Designing a minibinder against dCMP deaminase

The target was dCMP deaminase, the enzyme that converts dCMP to dUMP. The binding site combined a largely hydrophobic helical surface with an adjoining strand and polar loops.

Target sequence: MKWDLFWLGLARYTSAASKDPSTKVGAVVVNDKRQVISLGYNGFPRKVADTPERLNNRDEKYKLVVHAEANAIVNATGPLDGCTLYVWPFMPCSGCAGLIAQAGIKRVVSLPDDNPRWAASFEVTRSLFAEVGIELVLLPHPIGAAGLVLSSFMDDLRPDS

Starting binder, 87 residues: QETLEELMNSPEAARLRERLANGAPGAQQEFAEFQERLYEAAEAEEEQMENMSEEERERAMEAMARLPEFMGRMLHARQEGQRRASQ

Co-folded model of the target and the binder:
């Protein structure tokens, strides 16, 4: 069973709850017993009006949005130490990397993203994770044959469609 | 041996989701145990897929494709119940 693909698929499913009009991100935290500790998606803080007007205003959105990783951490109702964090569709930015390390998360799984806008932030994240011993796993994008395994990606590649 | 499809569509799953959403005592432990049965069923079916008929394989693949959504609904119910219990 390729469980990393399954949990990443759950993170993708979780991202669909995001109201962000351009970037939907999902996060799932799993312990070593394959129990989900927390889910998170990017969005405005609780009690903040998330009207389409505000969500489509990039300056306001960037000031208010809470990242999926941060939401998963603050929503946790159990220990995060030693857990694996799954993030769809790309790795954590430098802003979340410190929080992830402070939570005691040991392993982060995501997908590669080559957007040059984020490259410097991602390099800071890689450097921090290497320093503190957090394993970063970037799986290849699961399109084609890889989507026939136990994961949410199979819905996008169903043989009967 | 229970199939993944049978577990996900069972009356037990529906009752457990309701109990999770209501924050019922013991529901979270029951869910942890139910997850293990789901994982065992999924692993067993994947291991046997080569030996299945085409029809059996299609049903197993369909069930596996639906598993993330099923888990997402159960986890959402658990989160709702946890939120109610903290109020």
């Amino acid at each position: 069973m390729k469980w990393d693909l399954f949990w990443l698929g759950l993170a993708r499913y979780t991202s669909a709850a995001s109201k962000d009009p351009s970037t939907k991100v999902g996060a799932v935290v799993v312990n070593d017993k394959r129990q989900v500790i927390s889910l998170g998606y990017n969005g405005f803080p609780r009690k903040v009006a998330d009207t389409p007007e505000r969500l489509n205003n990039r300056d306001e959105k960037y000031k208010l949005v809470v990242h999926a990783e941060a939401n998963a951490i603050v929503n946790a109702t159990g220990p995060l130490d030693g857990c694996t964090l799954y993030v769809w569709p790309f790795m954590p930015c430098s802003g979340c990397a410190g929080l992830i390390a402070q939570a005691g998360i040991k392993r982060v799984v995501s997908l590669p993203d080559d957007n040059p806008r984020w490259a410097a932030s991602f390099e800071v994240t890689r450097s921090l994770f290497a320093e503190v011993g957090i394993e970063l796993v970037l799986l290849p994008h699961p399109i084609g044959a890889a989507g026939l395994v136990l994961s949410s990606f199979m819905d996008d590649l169903r043989p009967d469609s | 041996q229970e199939t993944l499809e049978e577990l996900m569509n069972s009356p037990e799953a529906a009752r457990l989701r309701e109990r999770l959403a209501n924050g019922a005592p013991g529901a979270q432990q029951e869910f942890a145990e139910f997850q293990e049965r789901l994982y065992e069923a999924a692993e067993a079916e994947e291991e046997q897929m080569e030996n299945m008929s085409e029809e059996e394989r299609e049903r197993a693949m369909e069930a596996m494709a639906r598993l993330p959504e099923f888990m997402g609904r159960m986890l959402h119910a658990r989160q709702e119940g946890q939120r109610r219990a903290s109020q």

All structures and binding effects were evaluated in silico, and none was measured. In the starting model, the binder's helix 3 used Y39 and E43 to engage target W3 and R34, while helix 4 ran past target F6, Y13, V36, L39 and T77. Each mutant was built on the current lead, initially the starting binder, and compared with it.

1. The first mutant combined A65S and G72R in helix 4. A65 had no steady target contact, and G72 grazed target L10 and Y13. The pair underperformed badly in silico and was discarded. The complex could not be modelled with confidence. A long, charged arginine may not have fitted where glycine lay against the target, although A65S could also have contributed.

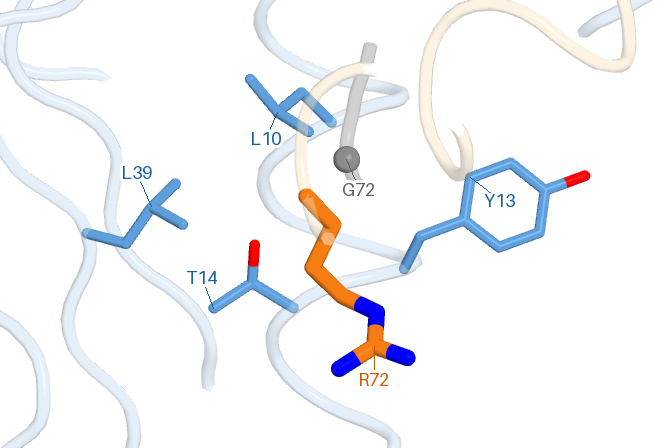
G72R near target L10, Y13, T14 and L39, with the old side chain gray, the new one orange and target residues blue. Dashes in these pictures mark polar contacts in a single prediction; the discussion ignores those that don't recur across predictions.

2. E69L replaced a helix 4 glutamate that rested against target Y13. It was expected to reduce affinity and was dropped. Leucine still met Y13, and binder P68 gained target F153, but M64 lost target L150 and Q82 lost its packing on target T77. Glutamate may have suited a partly exposed position, where it could touch the ring while keeping its charge in water.

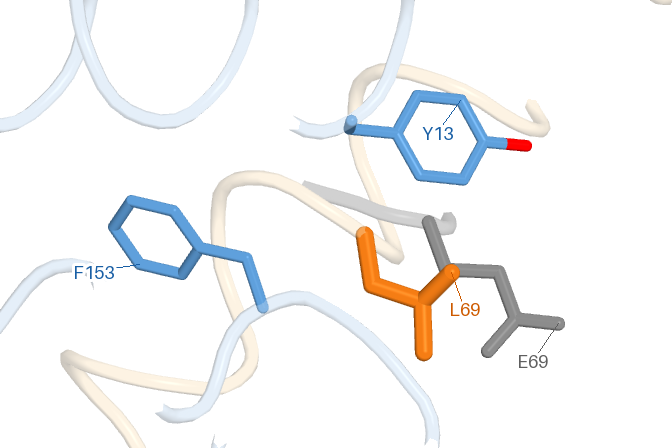
E69L with target Y13 and F153.

3. L75M and Q82F were tested together in helix 4. L75 lay against target V36 and L39, while Q82 packed and hydrogen-bonded with target T77. This mutant underperformed in silico. Both new side chains kept their packing partners, but phenylalanine could not form the hydrogen bond, the binder shifted, and P68 left target F6. Either the missing polar link or methionine's different shape could have been responsible.

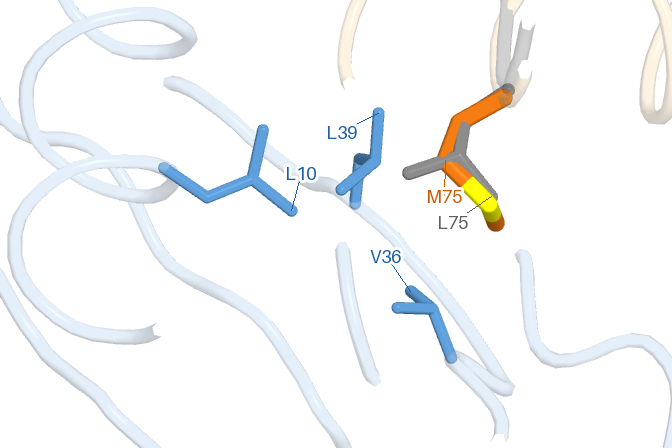
L75M with target L10, V36 and L39.

4. M64H altered a helix 4 methionine in contact with target L150. Predicted affinity was essentially unchanged, and the current lead stayed. The more polar histidine only brushed L150, suggesting that this hydrophobic contact contributed little.

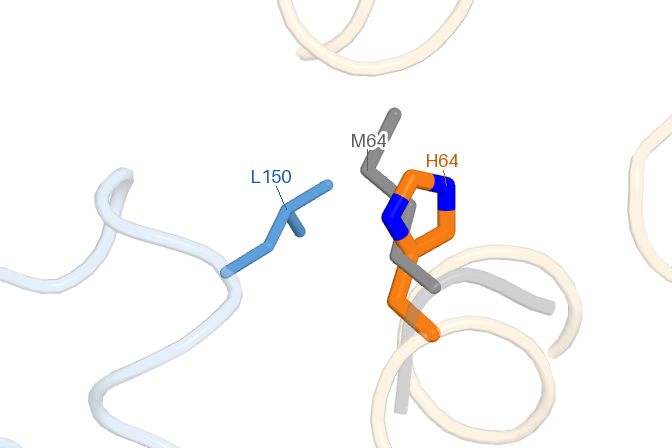
M64H beside target L150.

5. Next came E36D in helix 3 and L67I in helix 4. E36 skimmed target K33 and R34, and L67 sat on target F6. Together they were expected to reduce affinity, so neither was kept. D36 formed a salt bridge with R34 and I67 still met F6, but the binder moved. Although its M61 gained target L148, Y39 lost its hydrogen bond to the R34 backbone and E43 stopped packing on target W3. The new contacts apparently did not repay these losses.

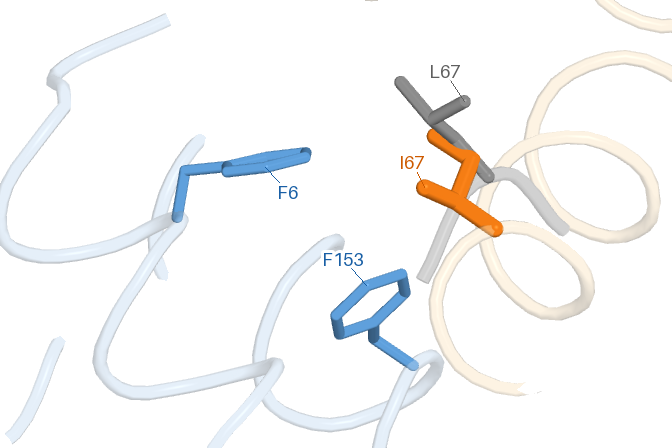
L67I with target F6 and F153.

6. A32N placed an amide at a helix 3 position that only lightly touched target Q35. The mutant outperformed the starting binder in silico and became the current lead. Asparagine made no closer contact with Q35, but the binder settled differently, bringing its L75 against target L10. The benefit may therefore have been indirect, arising from better hydrophobic packing along helix 4.

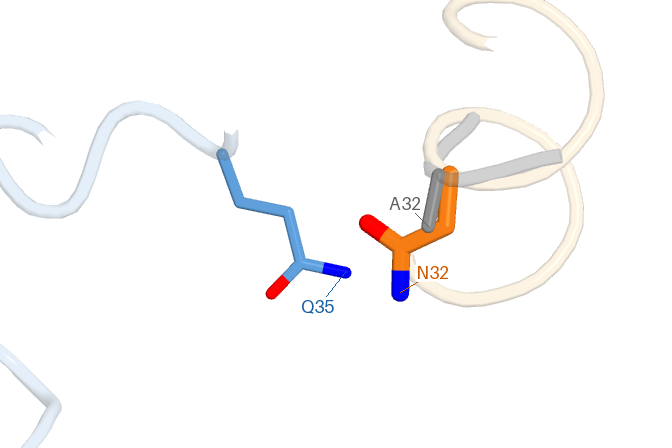
A32N beside target Q35.

7. Y39I and L75A shortened a side chain on each of helices 3 and 4. Y39 contacted target W3, W7 and R34 and hydrogen-bonded to the R34 backbone, while L75 nestled among target L10, V36 and L39. A large reduction in affinity was expected, and the pair was rejected. I39 kept the packing partners but, lacking a hydroxyl, lost the hydrogen bond, and A75 reached only L39. The binder shifted and gained contacts elsewhere, though its M71 left target F6. Both mutations plausibly weakened anchors, and their effects could not be separated.

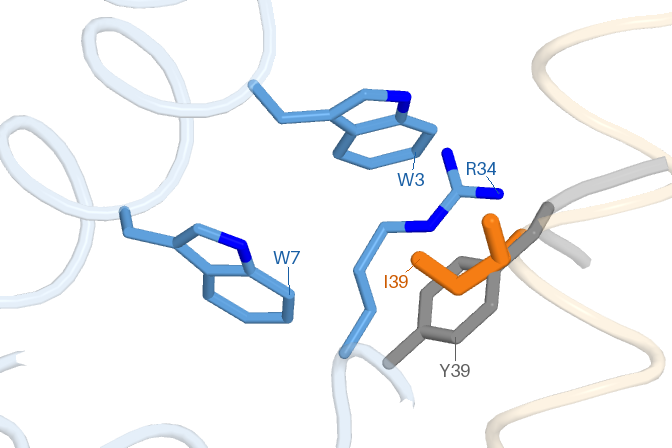
Y39I with target W3, W7 and R34.

8. E46N removed the charge from a helix 3 residue that hydrogen-bonded to the backbone of target M1. In silico it performed about as well as the current lead, which was retained. Binder N46 and M64 now met target F153, while M71 lost target F6 and L75 lost target L10. These gains and losses may have cancelled.

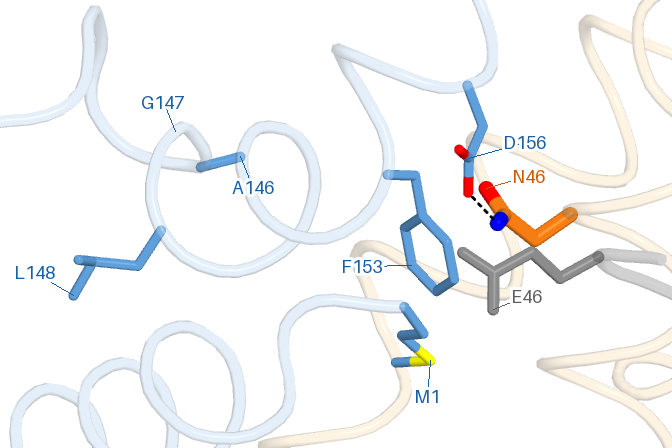
E46N with target M1, A146, G147, L148, F153 and D156.

9. L67F put an aromatic ring in place of the helix 4 leucine lying on target F6. It was expected to enhance affinity and was carried forward. Phenylalanine kept F6 and also reached target W3. Its broad, flat ring probably covered this aromatic patch more fully than leucine or the isoleucine tried earlier.

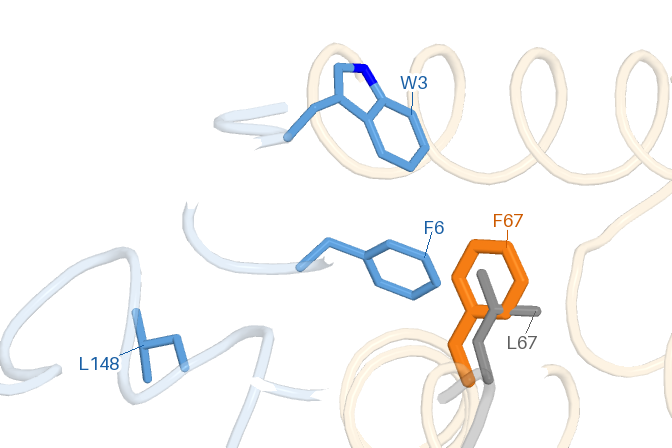
L67F with target W3, F6 and L148.

10. R66N changed a helix 4 arginine with no lasting target contact. It underperformed the current lead in silico and was set aside. Asparagine made no steady contact either, and binder Q82, far along the helix, lost its hydrogen bond to target T77. The local contacts did not explain the result.

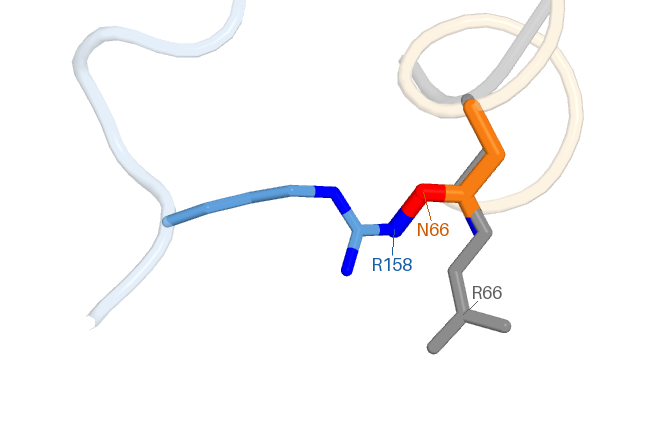
R66N with target R158.

11. L75Y enlarged the helix 4 residue seated among target L10, V36 and L39. Affinity was expected to fall sharply, and leucine stayed. Tyrosine touched the same residues, but binder Y39 lost target W7 and E46 lost its packing on target M1. The rigid, hydroxyl-bearing ring probably fitted this aliphatic pocket poorly and disturbed the neighbouring helix.

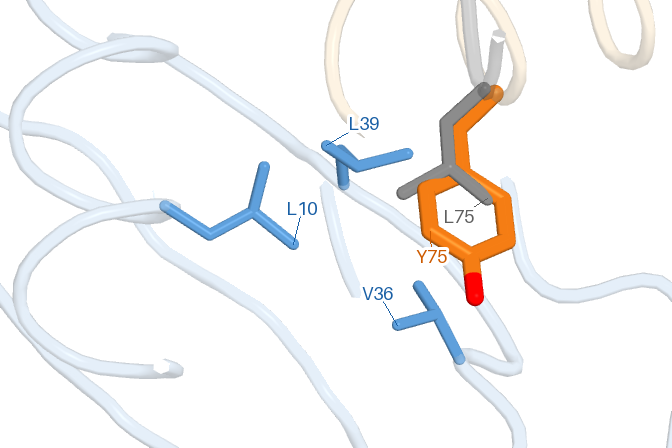
L75Y with target L10, V36 and L39.

12. M71L and H76F were combined in helix 4. M71 lay against target F6 and L10, whereas H76 had no stable partner on the target. The double mutant outperformed the current lead in silico and replaced it. L71 contacted target F6 and W7, and F76 packed against target Y13, T14, L39 and Y41, although binder F67 lost target W3. Covering this further patch with a nonpolar ring was an attractive explanation, but neither mutation was tested alone.

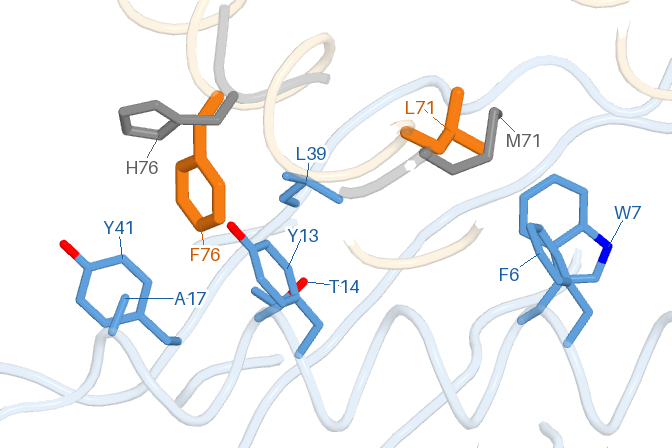
H76F and M71L with target F6, W7, Y13, T14, A17, L39 and Y41.

13. L75W introduced tryptophan where leucine contacted target L10, V36 and L39. This mutant underperformed by a wide margin in silico and was discarded. The indole met target V36, S38 and L39 but no longer L10. Despite some new packing elsewhere, binder F76 lost target T14, and R78 and Q82 lost their hydrogen bonds to the target's V36 backbone and T77. The ring was probably too bulky to let the helix lie close.

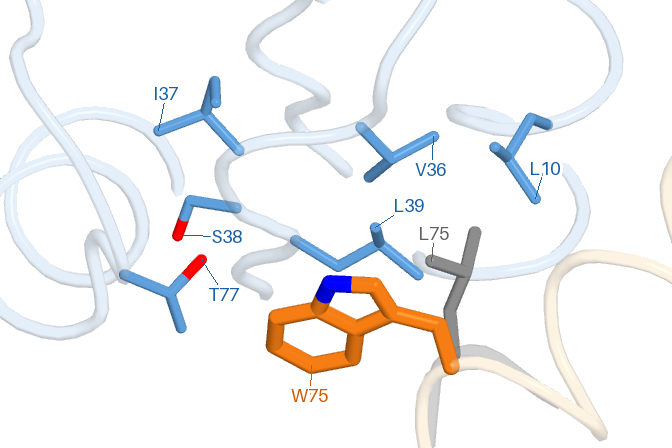
L75W with target L10, V36, I37, S38, L39 and T77.

14. M64I revisited the helix 4 methionine, which by then rested on target V149. No appreciable change in affinity was expected, and methionine was kept. Isoleucine gave up V149 and merely grazed target M1. As with histidine, loosening the contact at this position seemed to cost little.

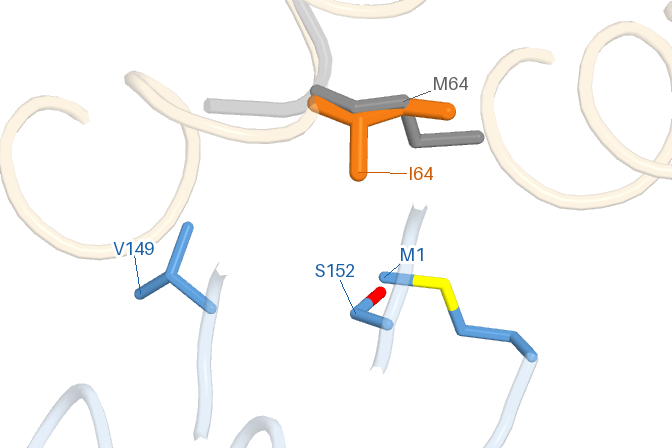
M64I with target M1, V149 and S152.

15. E47A in helix 3 and M74L in helix 4 changed residues without steady target contacts. The mutant roughly matched the current lead in silico and was not adopted. Neither new side chain engaged the target, consistent with both positions lying outside the interface.

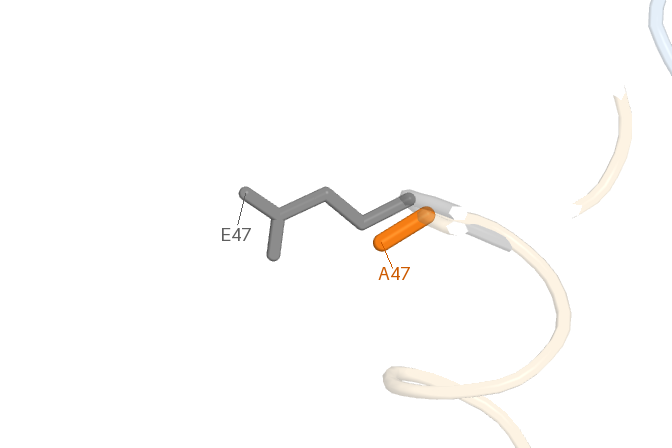
E47A, with no target residue near enough to be drawn.

16. E54P put proline early in helix 4, where glutamate made no regular contact with the target. Expected affinity stayed about level, so the current lead stood. Proline also stayed clear of the target, and binder M64 lost target V149. Proline is often tolerated near the start of a helix, where its missing backbone NH matters less.

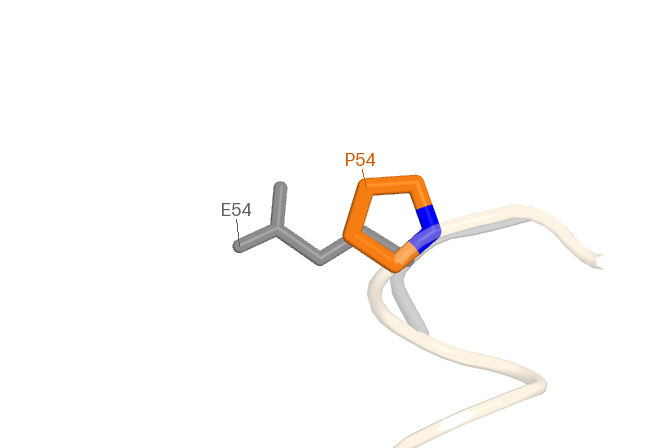
E54P, with no target residue within drawing range.

17. E40D in helix 3 was paired with R66N in helix 4, and neither original residue touched the target consistently. In silico the pair performed on a par with the current lead and was not kept. The replacements made no steady contacts, and binder M64 again lost target V149. The earlier R66N penalty did not recur, perhaps because of E40D or the changed background.

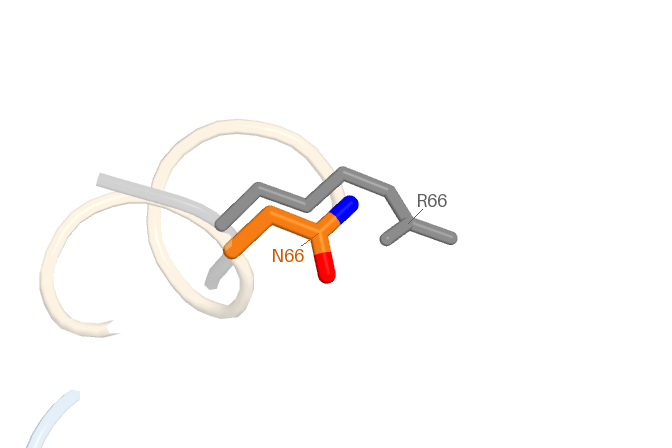
R66N, with no target residue close enough to be shown.

The best design overall was mutant 12, carrying A32N, L67F, M71L and H76F. It far outperformed the starting binder in silico, and its interface was predicted with confidence.

Final sequence: QETLEELMNSPEAARLRERLANGAPGAQQEFNEFQERLYEAAEAEEEQMENMSEEERERAMEAMARFPEFLGRMLFARQEGQRRASQ

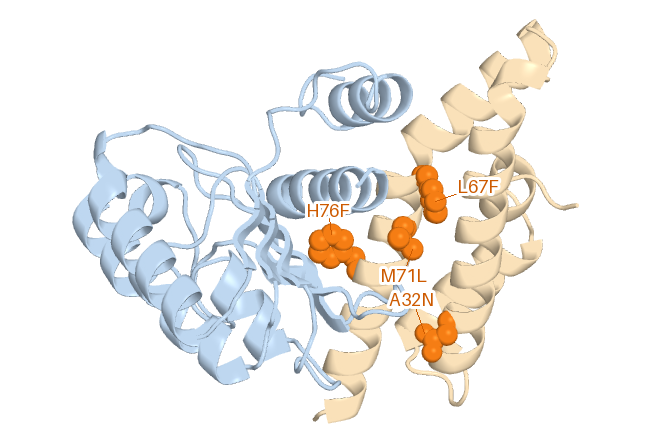
The whole final complex, with the target pale blue, the binder pale orange and side chains that differ from the start as orange spheres.

For this target, the predictions favored a hydrophobic face on helix 4, with side chains sized to each patch. Leucine at binder position 75 suited target L10, V36 and L39, and phenylalanine at 67 suited target F6. L71 on target F6 and W7, and F76 on target Y13, T14, L39 and Y41, were favored as a pair. Asparagine at 32 seemed to help indirectly, while position 64 tolerated change.

Polar anchors flanked this face in the best model. Binder Y39 and E43 packed on target W3 and bound R34 through a backbone hydrogen bond and a salt bridge, respectively, and E46 paired with target K2. R78 and Q82 hydrogen-bonded to the target's V36 backbone and T77. The predictions argued most clearly against large aromatics at 75, and also against leucine at 69. With less certainty, because the mutations came in pairs, they disfavored shrinking 75, placing arginine at 72, and removing the hydrogen-bonding groups at 39 and 82.